The target was a Chryseobacterium protein annotated as a lipopolysaccharide-assembly protein, possibly just one domain of it.

Target sequence: MRKLLLGLFLTSVTVCLSAQSSSSKSINKDYYKDKTLIFNYNTSSVENFNVEGPHAGMFIQPDVKKTFEEAVSEMAKETKINLINSVDSGSDHIDSKILDITWQFQLFSAELTTKVNFNVNNQNYMSTGSFKNMGGGSERKNLKKALKNSIYNFLIEYQK

The starting design, a 64-residue minibinder: MSLPELEITLAMLEFKLAANEREYARDLESGGDTTPEQLEADLREIEQLREDIRRVRAEIAAAQ

Backbone model:
Amino acid sequence: MRKLLLGLFLTSVTVCLSAQSSSSKSINKDYYKDKTLIFNYNTSSVENFNVEGPHAGMFIQPDVKKTFEEAVSEMAKETKINLINSVDSGSDHIDSKILDITWQFQLFSAELTTKVNFNVNNQNYMSTGSFKNMGGGSERKNLKKALKNSIYNFLIEYQK
Amino acid sequence: MSLPELEITLAMLEFKLAANEREYARDLESGGDTTPEQLEADLREIEQLREDIRRVRAEIAAAQ
Repeated sequence: MRKLLLGLFLTSVTVCLSAQSSSSKSINKDYYKDKTLIFNYNTSSVENFNVEGPHAGMFIQPDVKKTFEEAVSEMAKETKINLINSVDSGSDHIDSKILDITWQFQLFSAELTTKVNFNVNNQNYMSTGSFKNMGGGSERKNLKKALKNSIYNFLIEYQK
Repeated sequence: MSLPELEITLAMLEFKLAANEREYARDLESGGDTTPEQLEADLREIEQLREDIRRVRAEIAAAQ
């Protein structure tokens, strides 16, 4: 008679909480403590959205410049970093060029992806942002949230 | 657009309008964090959705 059947039963499924696949990076508050980051909206930013799904032929583009400036201001409040908008360019200003905005509409949700190039001190930082709205809502606010995600990802890279 | 596509578009627009109207009402009640300019932009978006719904309904009626 074989005695091996109980050995296989003792191989339990291990819930590995430490193996969660999510990775998040955090803003280094000490790095930004004494800094002022001046964002300039580049007027060569794309003004058209790539729009897919229902509504695509009727979609009216939000004001991208105003929405970007709102995103900077809201990130400043949320992070407590001194982020400000300026109309003037400069070598120490963050030249913010929106390269792509893509909307994917579904019946009850929308997903937005943004690509922004941030140029500062002759360095380019390509930052992708995204936002998915599961409950509908304002397209202007959805764009703002995707742009905030691009700014967040820039801040993560810039502090390195 | 085909009639089935128009019907799907209408359902999506009506869902979006309802969500935007709820957000607008909530923002009015909260009072503090939303600027007059942001509220005006929200109203323009709502008005555009109403116009889009009118146009899609007219296209559906014409296709029947």

The site consisted largely of target loops: a mostly hydrophobic stretch from P54 to I60, a turn around L107 and F108, and a glycine run, G135 to G137, leading through S138 to the charged E139, R140 and K141. The binder laid two helices across this surface. All structures and binding outcomes here were computed, and none was tested by experiment.

## Design 1: M12S

Binder M12, on the first helix, rested against target P54, H55 and L107. Serine made a better predicted binder and was kept. It still touched P54 and L107 and hydrogen-bonded to the L107 backbone, while binder T9 gained a bond to the backbone of target P54. These backbone groups probably suited a polar partner better than methionine.

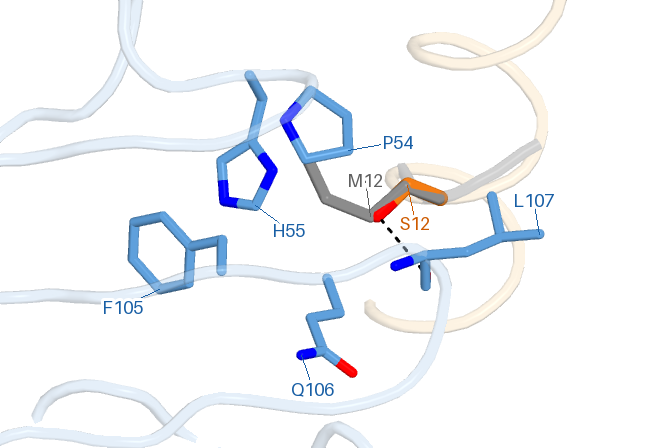
M12S beside target P54, H55 and L107, with the old side chain gray, the new one orange and target residues blue. Throughout, dashed lines are the polar contacts of just the one model drawn; the text follows the consensus of the predictions, so the two can differ.

## Design 2: A41Q

On the second helix, binder A41 lay against target R140. The glutamine version was inferior by the score and was dropped. Q41 hydrogen-bonded to R140, but binder E45 also paired with that arginine, losing its packing on target S138 and its bond to the E139 backbone. The new interactions may have displaced more useful ones.

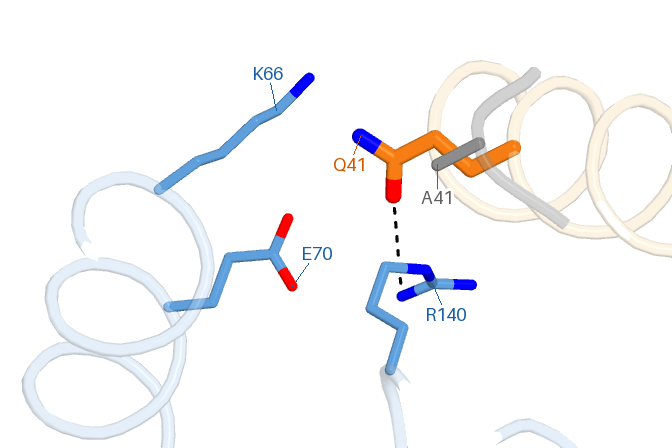
A41Q with target K66, E70 and R140.

## Design 3: D52W

Binder D52, further along that helix, touched target M58. Tryptophan gave a poorer predicted binder, so aspartate stayed. The ring spread over target M58, F59 and I60, while binder A41 lost contact with target R140. Extra hydrophobic coverage would ordinarily look attractive, and the contacts did not clearly explain the result.

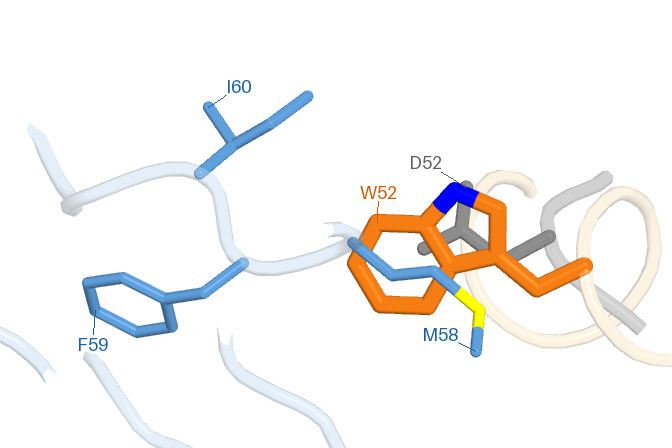
D52W with target M58, F59 and I60.

## Design 4: T9V/S12M/K16R

In the binder's first helix, T9 and S12 bonded to the backbones of target P54 and L107 respectively, and K16 touched target H55 and formed a salt bridge with E139. The triple mutation scored about level with the best design so far and was not adopted. V9 and M12 kept some packing but lost those backbone bonds, whereas R16 retained the salt bridge and reached the backbone of target S109. Gains and losses may have cancelled.

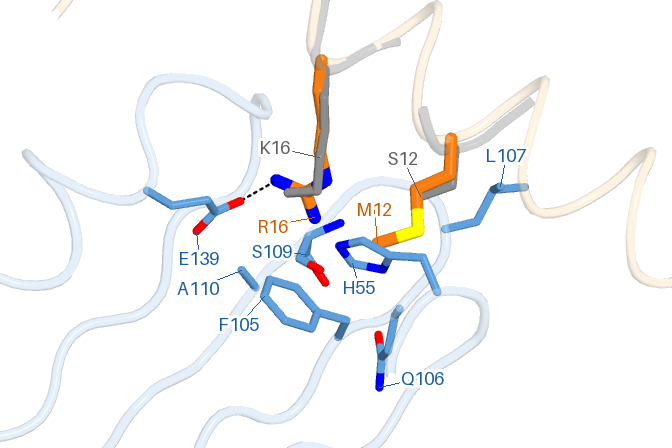
K16R and S12M among target H55, F105, L107, S109 and E139.

## Design 5: K16N

Binder K16, spanning target H55 and E139, next became asparagine. This design was far inferior by the score and was discarded. It could not be placed reliably on the target, leaving no contacts to interpret. A short, neutral side chain presumably lacked the reach and charge this position needed.

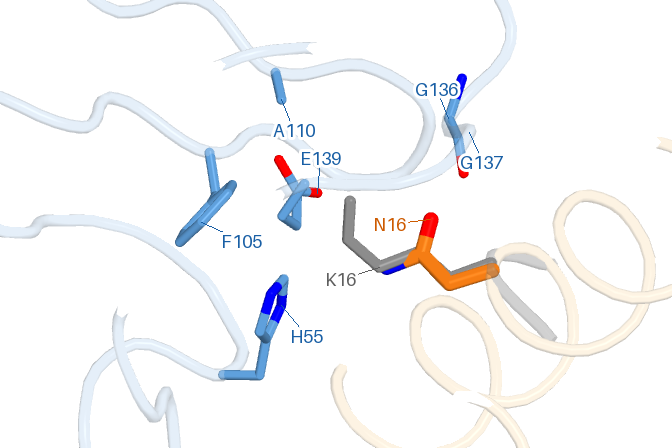
K16N overlaid on the earlier design's pose, near target H55, F105 and E139.

## Design 6: K16R

The same lysine, with its H55 contact and E139 salt bridge, was changed to arginine alone. The result was superior by the score, and K16R joined M12S. Arginine kept both partners and added hydrogen bonds to the backbones of target Q106 and S109, probably because its guanidinium group offers donors in several directions. This suggested that T9V, S12M or both had offset its benefit in design 4.

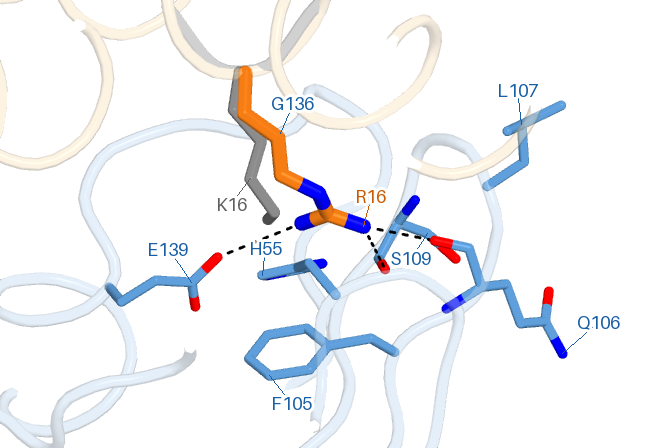
K16R with target H55, Q106, S109 and E139.

## Design 7: F15H

Binder F15, on the first helix, lay across target F108, G135 and G136. Histidine produced a far poorer predicted binder and was rejected. It held only F108, and binder A19 and E23 lost their contacts with target G136 and the S138 backbone respectively. The smaller, more polar ring seemed unable to bridge the two loops.

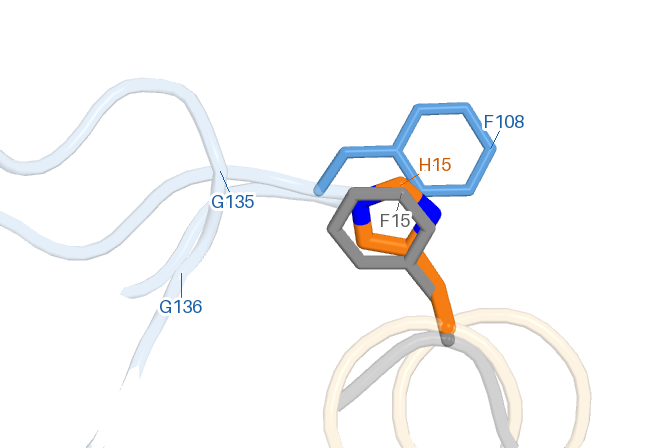
F15H with target F108, G135 and G136.

## Design 8: S12R

Binder S12 touched target P54 and L107 and bonded to the latter's backbone. Arginine left the score essentially unchanged, and serine remained. R12 reached the backbones of target Q106 and S109 and paired with E139, but binder R16 lost its H55 and Q106 contacts, and T9 its bond to P54. The two arginines apparently competed for partners. Since a long side chain was tolerated, serine's advantage over methionine probably owed more to polarity than size.

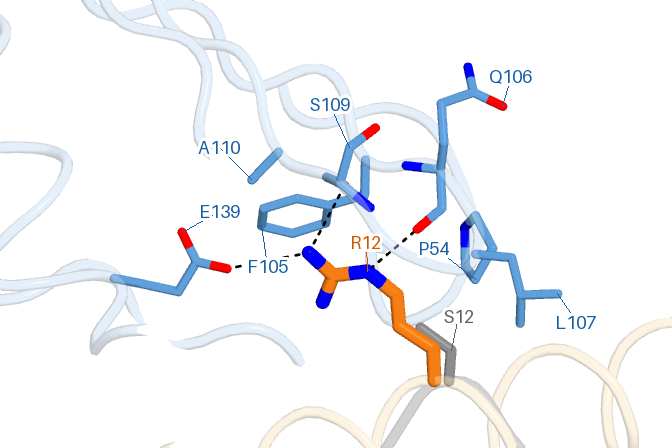
S12R with target P54, Q106, L107, S109 and E139.

## Design 9: E45D

From the second helix, binder E45 hydrogen-bonded to target S138 and the backbone of E139. Shortening it by one methylene made the design far inferior by the score, so glutamate was retained. D45 still bonded to S138 but traded the E139 backbone for a salt bridge with target R140, and binder F15 and A19 came away from target G136. As in design 2, pairing with R140 appeared a poor substitute for that backbone bond.

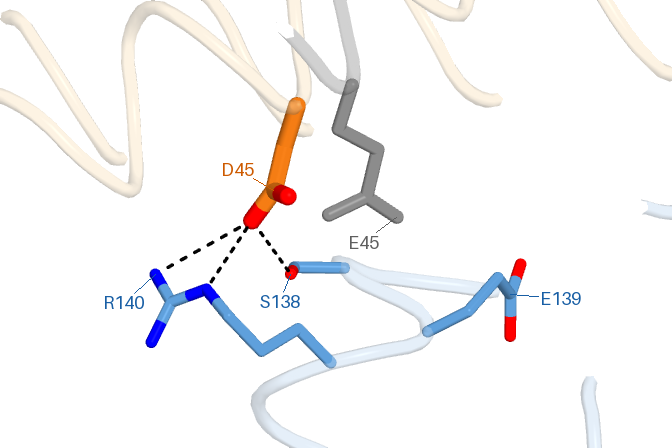
E45D with target S138, E139 and R140.

## Design 10: A19G

Binder A19, in the first helix, sat against target G136. Removing its methyl group yielded a better predicted binder, which became the best design so far. G19 only grazed the glycine run, but neighboring binder N20 now bonded to G136, backbone to backbone. Binder S12 also exchanged its L107 contacts for a hydrogen bond to target H55. Glycine usually costs helix stability, but here it may have let the loop settle closer.

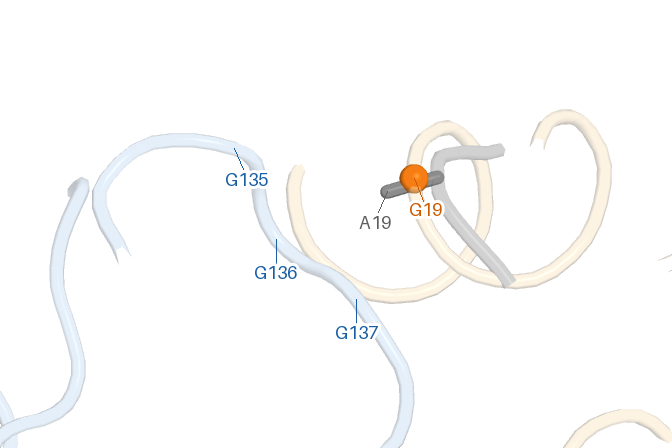
A19G with target G135, G136 and G137.

## Design 11: T34E/Q48H/D52S

T34, in the binder's connecting loop, had no consistent target contact, while Q48 and D52 on the second helix touched target I60 and M58 respectively. The combination was superior by the score, and all three mutations were carried forward. E34 formed salt bridges with target R140 and K141, H48 kept I60 and bonded to the M58 backbone, and S52 stayed against M58. Meanwhile binder R16 lost its E139 salt bridge, A41 left R140, and Q38 lost its backbone bond to that arginine. The added charge pairing and hydrogen bond plausibly outweighed these losses, though no single mutation could be credited.

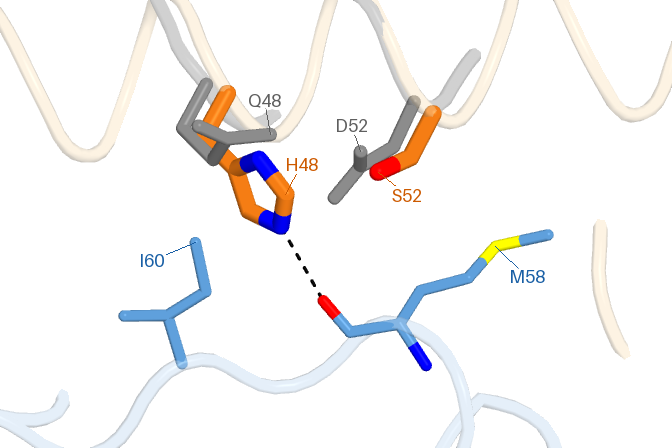
Q48H and D52S with target M58 and I60.

## Design 12: F15Q

By now binder F15 covered target M134 as well as F108, G135 and G136. With glutamine there, the design was a poorer predicted binder and was set aside. Q15 touched only F108, and binder R16 returned to target E139, giving up its backbone bonds to Q106, L107 and S109. The phenyl ring may therefore also have helped position the neighboring arginine.

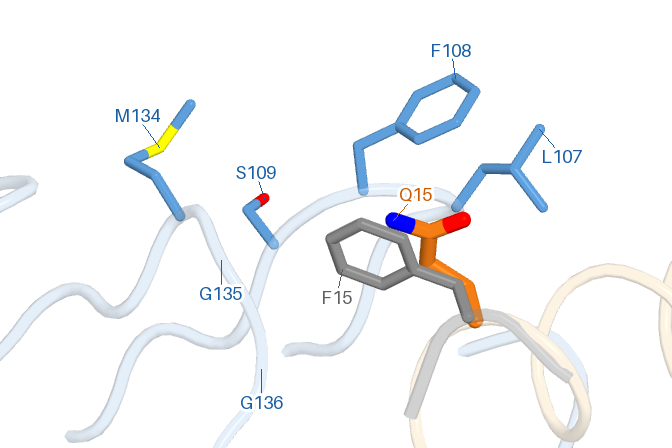
F15Q with target F108, M134, G135 and G136.

## Design 13: F15L

Leucine then replaced the same phenylalanine between target F108 and the M134 to G136 stretch. It proved inferior by the score, and F15 stayed. L15 packed against target L107 and F108 but missed the glycine run, and binder R16 again exchanged its backbone bonds for E139. Hydrophobicity alone seemed insufficient, since all three replacements lost the bridge that the broad, nonpolar ring had made.

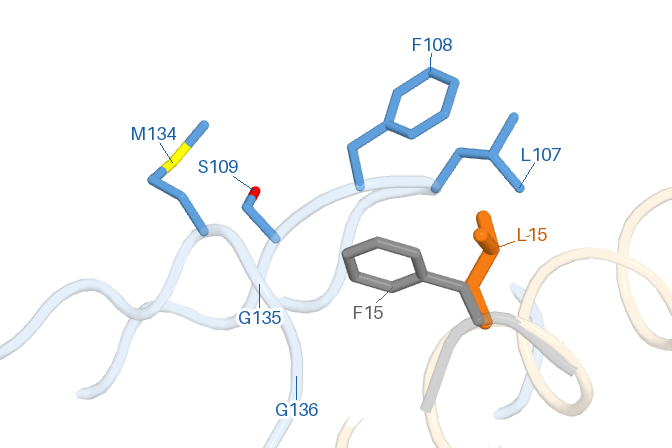
F15L with target L107, F108, M134 and G136.

## Design 14: R22A

Binder R22, late in the first helix, hydrogen-bonded to the backbone of target G135. Alanine was neither better nor poorer as a predicted binder and was not taken up. It made no lasting target contact, suggesting that the original bond contributed little, perhaps because water could replace it.

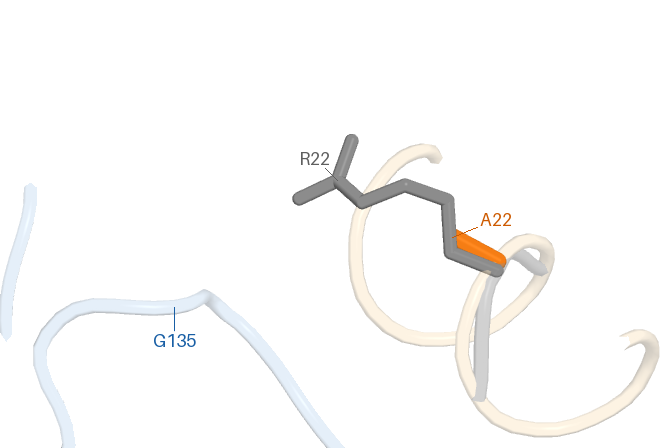
R22A beside target G135.

## Design 15: V56P

Toward the end of the second helix, binder V56 leaned on target M58. Proline scored about the same, and valine was kept. P56 still touched M58, and binder T9 shifted its packing from target P54 to M58. Proline tends to disrupt helices, but any distortion this near the terminus may have mattered little to the modelled interface.

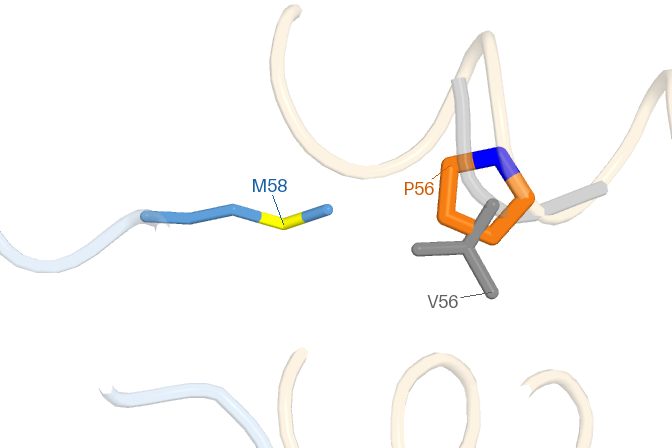
V56P beside target M58.

## Design 16: I8V/R16K/E34I

Binder I8 touched target P54, R16 touched H55 and bonded to the Q106, L107 and S109 backbones, and E34 paired with R140 and K141. Mutating all three gave a poorer predicted binder, which was not kept. V8 preserved the P54 contact, K16 left those backbones for target G136, G137 and E139, and I34 had no stable partner. Losing the arginine's bonds or the glutamate's salt bridges could explain the decline, but the effects were not separated.

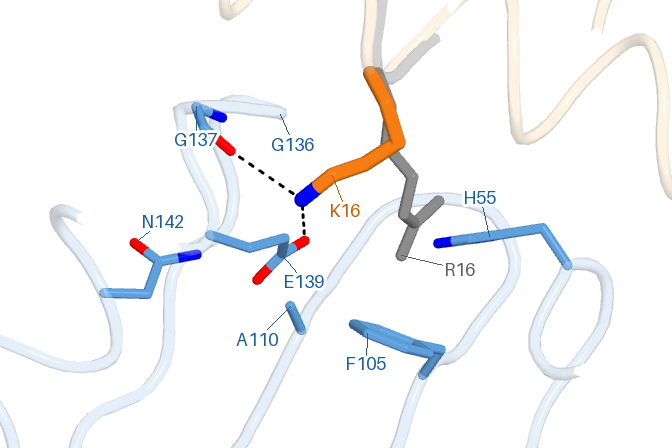
R16K with target H55, G136, G137 and E139.

## The resulting binder

The best overall was design 11, carrying M12S/K16R/A19G/T34E/Q48H/D52S. It was a far better predicted binder than the starting design, with a confidently modelled interface.

Final sequence: MSLPELEITLASLEFRLAGNEREYARDLESGGDETPEQLEADLREIEHLRESIRRVRAEIAAAQ

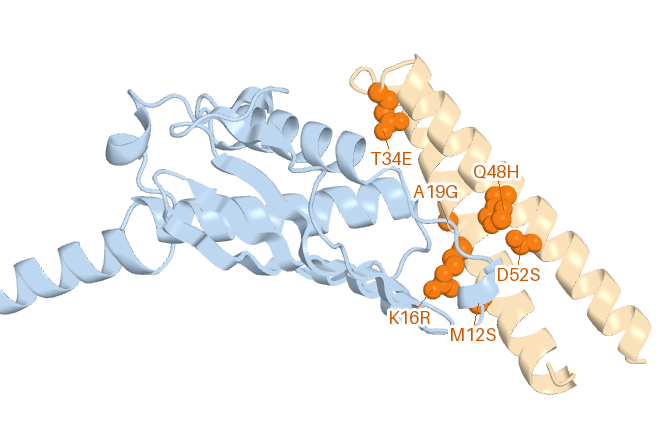
The final complex, with the target pale blue, the binder pale orange and side chains changed from the start as orange spheres.

On the binder's first helix, the predictions favored phenylalanine at 15 to bridge target F108 and the glycine run, and arginine at 16 to reach the Q106, L107 and S109 backbones. They preferred a hydrogen-bonding residue such as serine at 12, and glycine at 19, opposite target G136. Elsewhere they favored glutamate at 45, long enough to engage both target S138 and the E139 backbone. Glutamate at 34, facing target R140 and K141, was supported as part of a set with histidine at 48 and serine at 52 near target M58.

The changes most disfavored were asparagine at binder position 16, histidine at 15 and aspartate at 45, followed by glutamine or leucine at 15, glutamine at 41 and tryptophan at 52. Positions 22 and 56 tolerated the one substitution tried at each. Overall, the predictions favored a close fit to the target's loop backbones, and additions that left the contacts of binder F15, R16 and E45 largely intact.